# Nanobody mutants against a DUF952 protein

The target is a bacterial DUF952 domain-containing protein: MTDSLIYKIAPRALWQAAEAAGRFEGAPVDVADGFIHFSTSAQVAETAAKHFAGQDDLLLVAVRTERLDPALLRYEPSRGGDLFPHLYGPLDLQAVAWVRELPLGPHGRHLFPAFEG

Starting nanobody, numbered sequentially along its chain: QVQLVESGGALVQPGGSLRLSCAASGFTVSDYLMKWYRQAPGKEREWVAAIYRTRGRTTYEDSVKGRFTISRDDARNTVYLQMNSLKPEDTAVYYCAAVTAVSGLNPYLGGLSLHWGQGTQVTVSS

Folding the sequences together gives this model.
């Protein structure tokens, strides 16, 4: 079973560079690891809390897994032993479903849109 | 002190083979993305090969695929570049590099840099 959407949190400037290039190569951590780290809808709030706490000017990027090369998308153990989606190649922007602001809320936690399901 | 030292560069004939070594001190090579670059006279430094920390996956620039192999030996804290079927256009100074985090920066946002070795000369000539 695979998710229909997976999510990337990215600084605006990093995403704007990807739009200019026509593809997203990853954040520095993704480059160092050799795959783009994504989160599921169940994981993404914890990702924000662990790695993006207090950061503003972030975007939430939703990606349709059906538009990705299935040979490159793998669900692999990461923090806590849970399986996280990893893309072993650049993200073609044609796979992006939408991009939204990910603002900080009143308690320094990011405000997420309602997820389907 | 973090240091990368390349060795093994030599003069070889076209079609020959050579193995370069990159010995690291001050850090563990398996913890980082490690790369080889080269710089021919009058040209900009260009990427050649990379070995990722996760699962040791390797990637190569198109002109060296099938001829060059990057590897690492954790016991010796050393990265290698095995170069086969050498051509005159492979003549360059070869540099080892480590992709490191900039101290105090969050790598999910930004903050990588390259730490370079001193280079080793490879000359492919008849």
């Amino acid at each position: 079973m695979t998710d229909s959407l997976i999510y990337k949190i990215a600084p605006r400037a990093l995403w704007q560079a990807a739009e200019a290039a026509g593809r997203f190569e990853g954040a520095p951590v993704d480059v160092a690891d050799g795959f783009i780290h994504f989160s599921t809808s169940a994981q993404v709030a914890e990702t924000a809390a662990k790695h993006f706490a207090g950061q503003d000017d972030l975007l939430l990027v939703a990606v349709r897994t059906e538009r990705l090369d299935p040979a490159l998308l793998r669900y692999e153990p990461s923090r806590g032993g849970d399986l996280f989606p990893h893309l072993y190649g650049p993200l073609d922007l044609q796979a992006v479903a939408w991009v939204r602001e990910l603002p900080l809320g009143p308690h320094g936690r990011h405000l997420f849109p309602a997820f389907e399901g | 002190q973090v240091q990368l030292v390349e060795s093994g560069g030599a003069l070889v004939q076209p079609g020959g083979s050579l193995r370069l070594s990159c010995a690291a001190s001050g850090f563990t090579v398996s913890d980082y993305l490690m790369k080889w670059y080269r710089q021919a006279p009058g040209k900009e430094r260009e990427w050649v090969a990379a070995i990722y920390r996760t699962r040791g996956r390797t990637t190569y620039e198109d002109s060296v695929k099938g001829r060059f192999t990057i590897s690492r030996d954790d016991a010796r804290n050393t990265v290698y570049l095995q170069m086969n079927s050498l051509k005159p256009e492979d003549t360059a100074v070869y540099y080892c590099a480590a992709v490191t985090a900039v101290s105090g920066l969050n790598p999910y946002l930004g903050g990588l840099s390259l730490h370079w070795g001193q280079g080793t000369q490879v000359t492919v000539s008849s």

All structures and effects on binding here are computed predictions, plausible but unmeasured.

## Mutant 1

Problem: Binder Thr54 rests on target Phe35, while binder Arg55 makes a salt bridge with target Glu76 and a hydrogen bond to Tyr88. What happens with isoleucine in place of Thr54 and glycine in place of Arg55?

Solution: The pair is predicted to weaken binding, so the starting design stays. No reliable pose emerges. Losing the salt bridge is a plausible cause, though neither change is isolated.

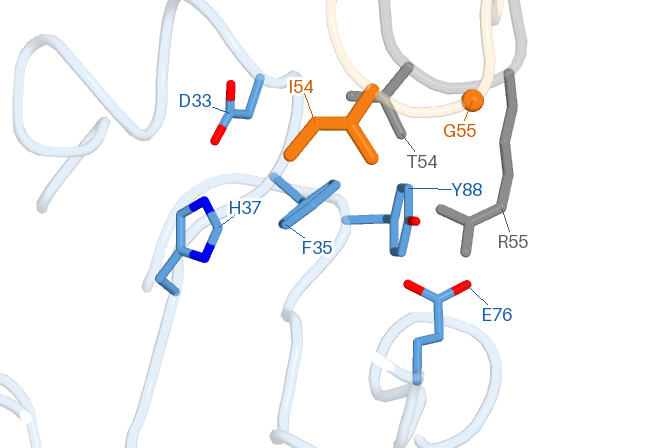
Isoleucine 54 and glycine 55 (orange, old side chains gray) with target Phe35, Glu76 and Tyr88 (blue). Only one of the repeated predictions is pictured each time, with dashes for its possible hydrogen bonds; some don't hold up in repeat predictions, and the text doesn't count them.

## Mutant 2

Problem: Binder Arg55 engages target Glu76 and Tyr88, Leu109 meets target Pro11, Phe52 and Gln55, and Leu112 meets target Pro28. What about tyrosine in place of Arg55, phenylalanine in place of Leu109 and alanine in place of Leu112?

Solution: This mutant is predicted to be deleterious and is dropped. Its placement is uncertain, but lost charge pairing or altered packing could be responsible.

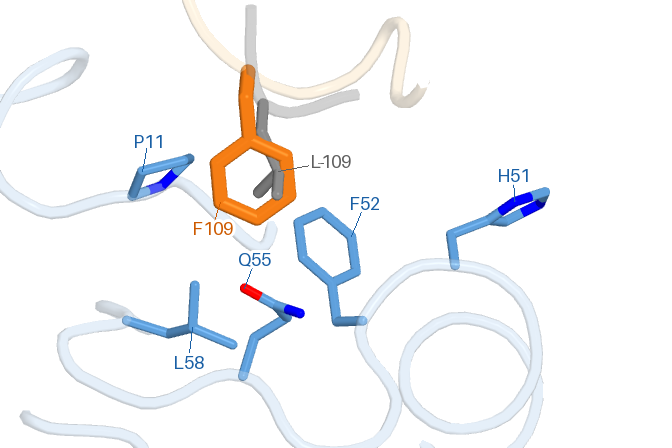
Phenylalanine in place of Leu109, with target Pro11, Phe52 and Gln55.

## Mutant 3

Problem: Tyr52, in the binder's CDR2 loop, lies against target Asp33 and Gly34. How does asparagine in place of Tyr52 fare?

Solution: Binding is predicted to weaken greatly, and tyrosine stays. The mutant has no dependable pose. Asparagine probably cannot replace the broad ring covering the target's backbone at Gly34.

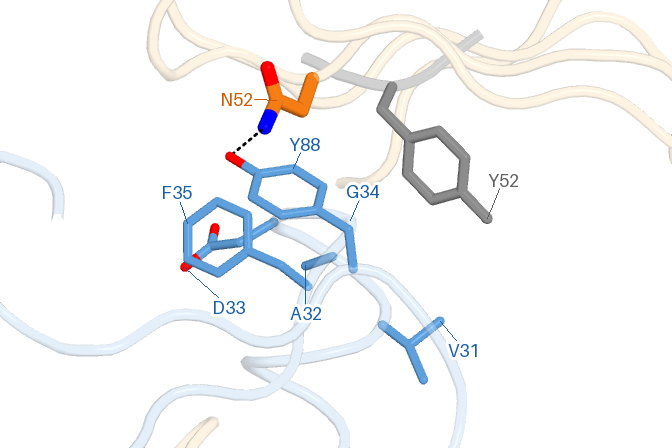
Asparagine in place of Tyr52, with target Asp33 and Gly34.

## Mutant 4

Problem: Ala101, in the binder's CDR3 loop, makes no lasting target contact. What does proline in place of Ala101 do?

Solution: It is predicted to be beneficial and is carried forward. Proline also lacks a steady contact, so contacts do not explain the gain. Its ring restricts the backbone and may hold the loop in a useful shape.

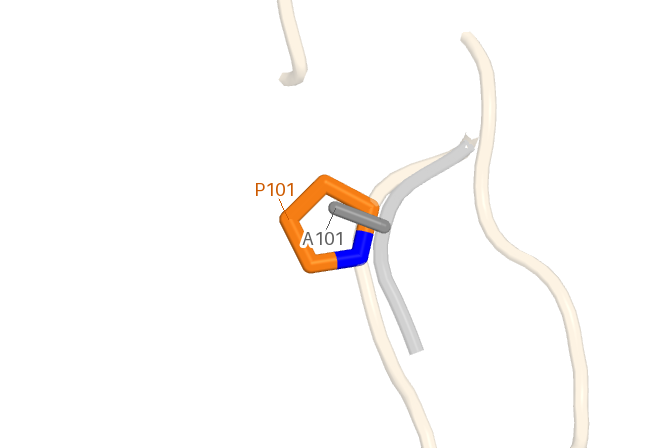
Proline in place of Ala101, with no target residue close enough to draw.

## Mutant 5

Problem: Binder Thr54 sits against target Phe35. What follows from lysine in place of Thr54?

Solution: The change is predicted to be neutral, so threonine remains. Lysine touches target Asp33 as well as Phe35 but forms no salt bridge, which may be why its charge adds nothing.

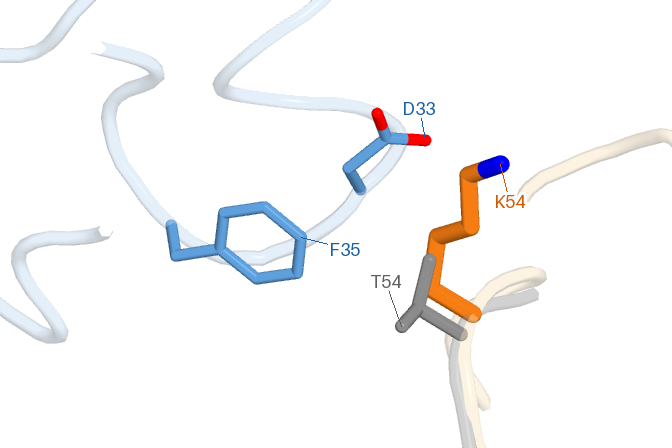
Lysine in place of Thr54, with target Asp33 and Phe35.

## Mutant 6

Problem: Binder Gly111 only grazes target Pro28. What is the effect of lysine in place of Gly111?

Solution: Predicted binding is about the same, and glycine stays. Lysine likewise just brushes target Pro28, suggesting that its side chain finds little to engage.

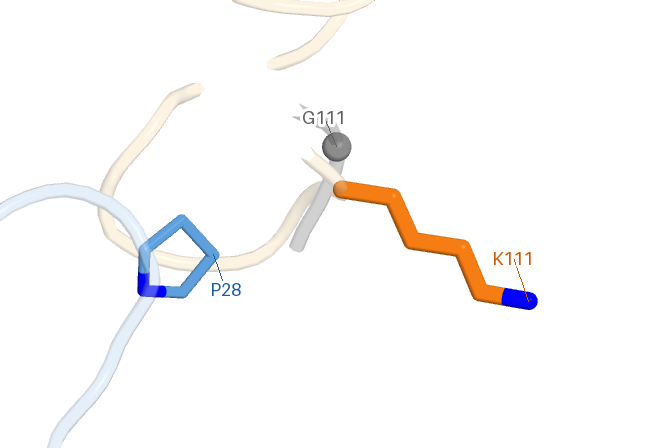
Lysine in place of Gly111, with target Pro28.

## Mutant 7

Problem: Binder Tyr52 covers target Asp33 and Gly34, Arg55 pairs with target Glu76, and Gly111 skims target Pro28. What about glycine in place of Tyr52, aspartate in place of Arg55 and alanine in place of Gly111?

Solution: The set is predicted to be strongly deleterious and is discarded. No trustworthy pose results. Removing the ring and putting a negative charge near target Glu76 could both hurt.

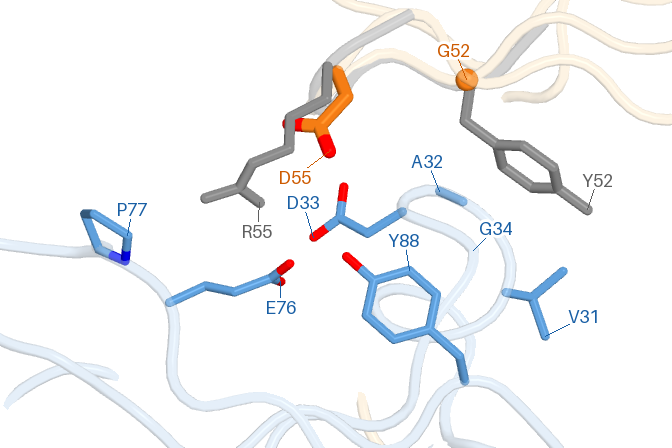
Binder glycine 52 and aspartate 55, overlaid on the earlier pose, with target Asp33, Gly34 and Glu76.

## Mutant 8

Problem: Binder Tyr52 contacts target Asp33 and Gly34. Binder Tyr108 nestles among target Val29, His51 and Phe52, hydrogen bonding to His51. What happens with asparagine in place of Tyr52 and threonine in place of Tyr108?

Solution: Much weaker binding is predicted, so both tyrosines remain. The complex cannot be modelled confidently. Asparagine 52 alone is already very costly, leaving threonine's share unknown.

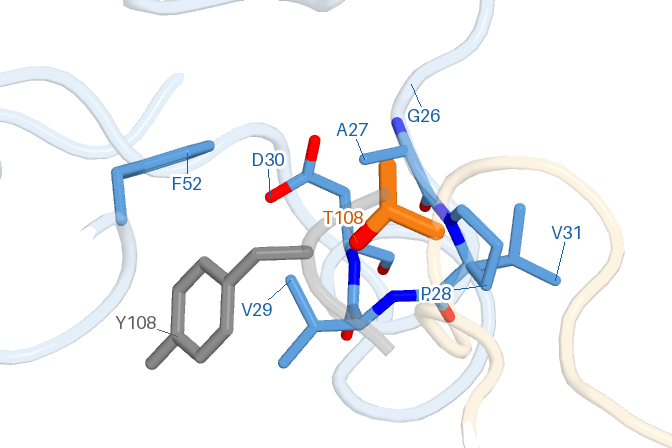
Threonine in place of Tyr108, overlaid on the earlier pose, with target Val29 and Phe52.

## Mutant 9

Problem: Binder Leu109 rests on target Pro11, Phe52 and Gln55, while binder Gly110 lightly touches target Pro28. How do tyrosine in place of Leu109 and isoleucine in place of Gly110 fare?

Solution: Together they are predicted to weaken binding sharply, and neither is adopted. With no reliable pose, the cause is unclear. The loop may need glycine's small size or backbone freedom.

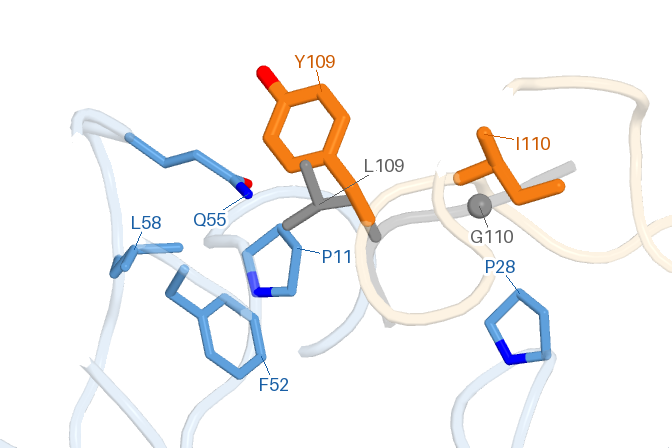
Binder tyrosine 109 and isoleucine 110, with target Pro11, Pro28, Phe52 and Gln55.

## Mutant 10

Problem: Binder Tyr108 contacts target Val29, His51 and Phe52, whereas binder Leu114 has no steady partner on the target. What comes of tryptophan in place of Tyr108 and valine in place of Leu114?

Solution: This mutant is predicted to strengthen binding and becomes the best design so far. Tryptophan keeps tyrosine's contacts, including the hydrogen bond to target His51, and also reaches target His37. Target Ala32 gains a backbone hydrogen bond with binder Arg53 and loses contact with binder Leu33. The larger ring probably fills the site better, although valine may contribute.

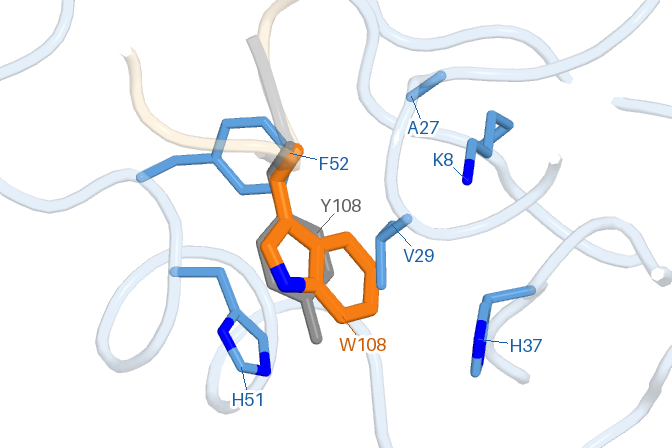
Tryptophan in place of Tyr108, with target Val29, His37, His51 and Phe52.

## Mutant 11

Problem: Leu33, in the binder's CDR1 loop, now leans on target Val31. What does alanine in place of Leu33 do?

Solution: Alanine is predicted to be beneficial and is kept. It touches target Ala32 instead. Binder Arg53 gains packing against target Asp33, and binder Pro101 against target Pro28 and Ala32. A smaller side chain seemingly lets the neighbouring loops settle closer.

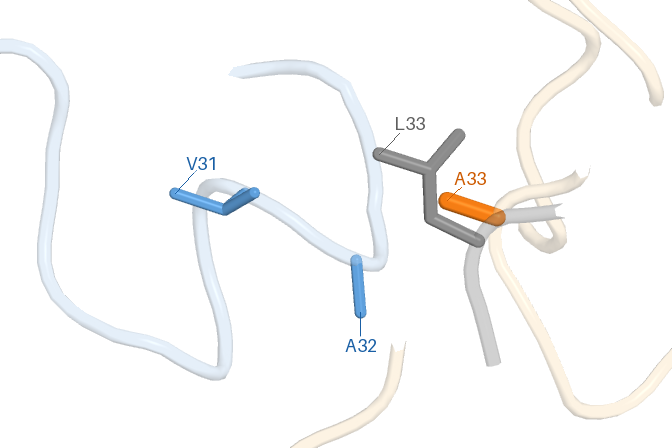
Alanine in place of Leu33, with target Val31 and Ala32.

## Mutant 12

Problem: Binder Arg55 forms a salt bridge with target Glu76, and binder Leu112 lies on target Pro28 and Val31. What about phenylalanine in place of both Arg55 and Leu112?

Solution: The pair is predicted to be highly deleterious and is dropped. Binder Phe55 touches target Glu76 and Pro77, Phe112 keeps leucine's partners, and Pro101 loses target Ala32. The missing salt bridge is the likeliest cause, though it is not tested alone.

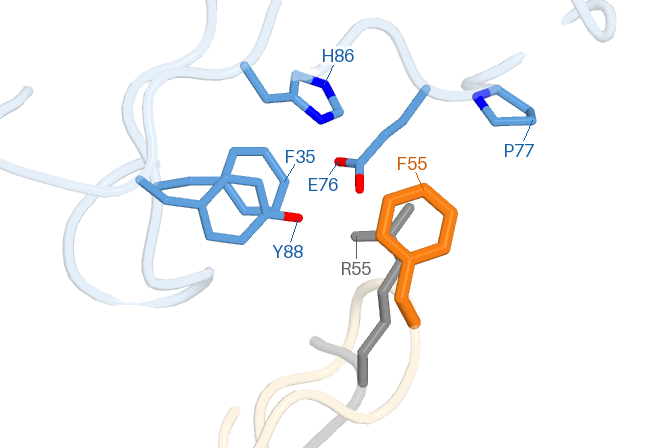
Phenylalanine in place of Arg55, with target Glu76, Pro77 and Tyr88.

## Mutant 13

Problem: Binder Pro107 presses against target Val29, and their backbones share a hydrogen bond. How does serine in place of Pro107 fare?

Solution: It is predicted to weaken binding, so proline stays. Both interactions persist, so the contacts offer no explanation. Proline's rigidity or nonpolar ring may matter.

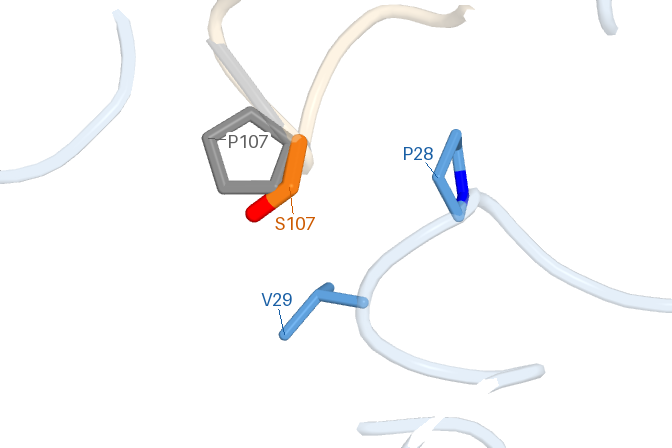
Serine in place of Pro107, with target Pro28 and Val29.

## Mutant 14

Problem: Binder Thr54 hydrogen bonds to target Asp33 and touches Phe35. Binder Arg57 bonds to target Gly34's backbone and rests on Tyr88, while binder Pro107 meets target Val29. What happens with asparagine in place of Thr54, aspartate in place of Arg57 and tryptophan in place of Pro107?

Solution: The combination is predicted to be deleterious and is set aside. Binder Asn54 and Asp57 merely graze the target, and Pro101 loses target Ala32. Tryptophan keeps the backbone bond and packing with target Val29, adding Pro28 and Ala32. The CDR2 losses may outweigh that extra packing.

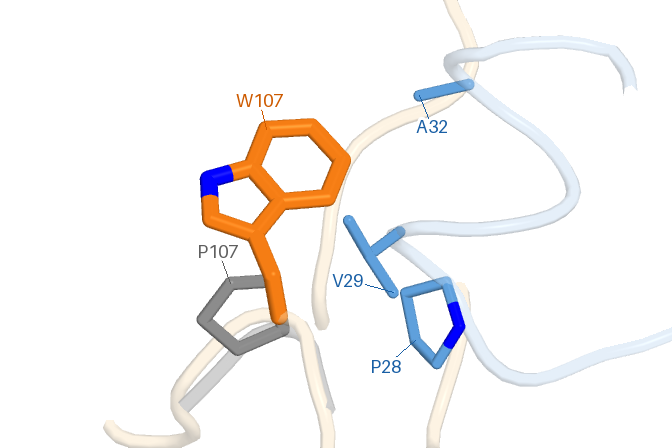
Tryptophan in place of Pro107, with target Pro28, Val29 and Ala32.

## Mutant 15

Problem: Binder Tyr52 covers target Asp33 and Gly34, and binder Trp108 contacts target Val29, His37, His51 and Phe52. What follows from lysine in place of Tyr52 and tyrosine in place of Trp108?

Solution: Binding is predicted to weaken severely, and neither change is kept. No convincing pose appears. Since earlier designs accommodate Tyr108, losing the ring at 52 is probably the larger problem.

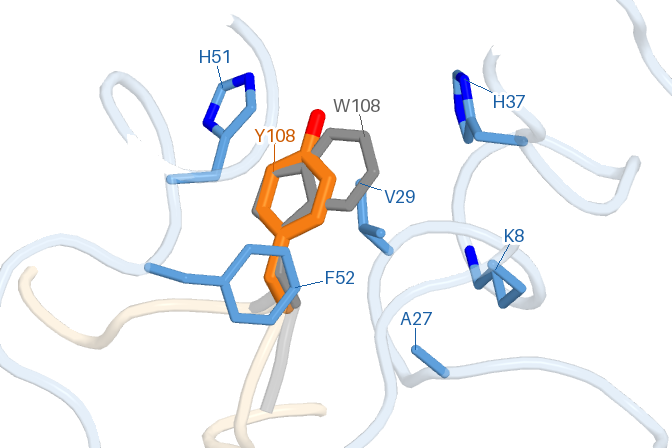
Tyrosine in place of Trp108, with target Val29, His37, His51 and Phe52.

## Mutant 16

Problem: Binder Ala33 touches target Ala32. What is the effect of serine in place of Ala33?

Solution: Serine is predicted to be deleterious, so alanine remains. The contact survives, leaving the cause uncertain. A hydroxyl may be poorly suited to sitting against the target's methyl group.

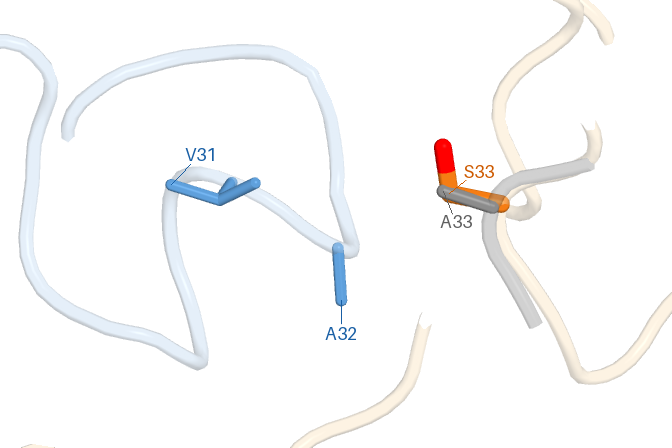
Serine in place of Ala33, with target Val31 and Ala32.

## Mutant 17

Problem: Binder Arg57 engages target Gly34 and Tyr88, Thr100 has no steady contact, and Leu109 meets target Pro11, Phe52 and Gln55. What about phenylalanine in place of Arg57, glycine in place of Thr100 and tyrosine in place of Leu109?

Solution: The trio is predicted to strengthen binding and is carried forward. Binder Phe57 rests on target Tyr88 without the bond to Gly34. Binder Gly100 skims target Ala32, which binder Pro101 no longer touches. Tyrosine keeps leucine's partners and adds a hydrogen bond to target Gln55. That bond and aromatic packing may help, but no change is isolated. Tyrosine's acceptance here points toward isoleucine 110 as the trouble in mutant 9.

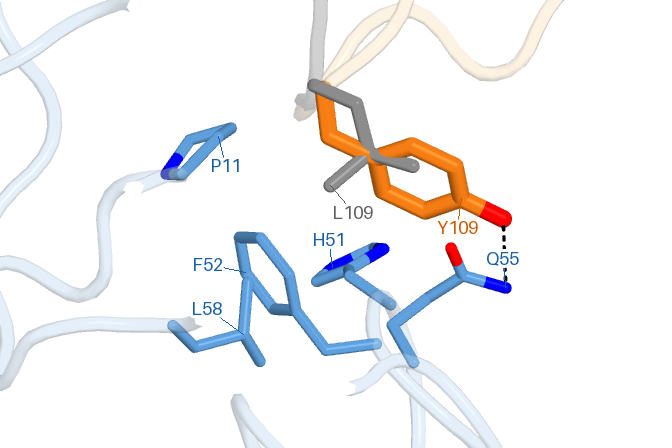
Tyrosine in place of Leu109, with target Pro11, Phe52 and Gln55.

## Mutant 18

Problem: Binder Asp31 makes only glancing contact with target Ala32. What does asparagine in place of Asp31 do?

Solution: The change is predicted to be neutral, and aspartate stays. The contact remains marginal, so charge here probably matters little.

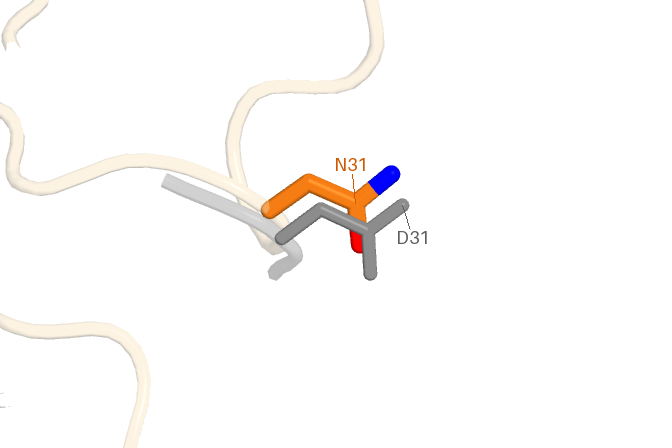
Asparagine in place of Asp31, with no target residue close enough to draw.

## What this target wants

The best design overall is mutant 17, which includes the changes from mutants 4, 10 and 11 and is predicted to bind far better than the start.

Its sequence: QVQLVESGGALVQPGGSLRLSCAASGFTVSDYAMKWYRQAPGKEREWVAAIYRTRGFTTYEDSVKGRFTISRDDARNTVYLQMNSLKPEDTAVYYCAAVGPVSGLNPWYGGLSVHWGQGTQVTVSS

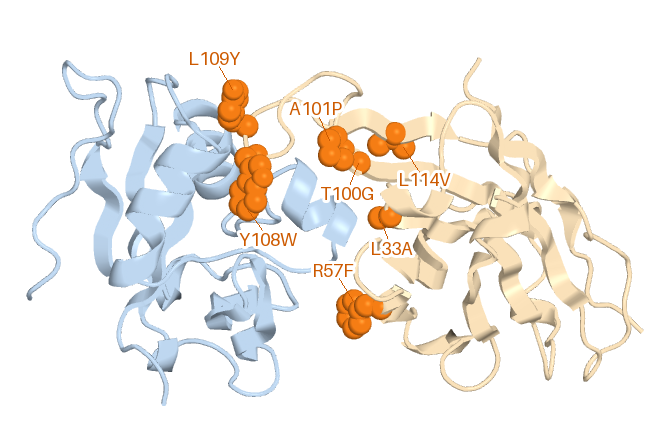
The whole complex, with the target pale blue, the binder pale orange and side chains differing from the start as orange spheres.

The predictions favor an interface carried by CDR2 and CDR3. In binder CDR2, they favor tyrosine at 52 over target Asp33 and Gly34, and arginines at 53 and 55 pairing with target Asp33 and Glu76. Position 54 accepts threonine or lysine, and phenylalanine fits at 57 against target Tyr88.

In binder CDR3, they favor prolines at 101 and 107, and apparently hydrogen-bonding aromatics at 108 and 109, around target His51, Phe52 and Gln55. Binder Asn106 bonds to target His51's backbone, and binder Leu112 covers target Pro28 and Val31. In CDR1, position 33 does best small and nonpolar.

The predictions argue against removing binder Tyr52's ring or putting serine at 33 or 107. Less certainly, because these come only in combinations, they also disfavor losing the positive charge at 55 or adding bulk at 110.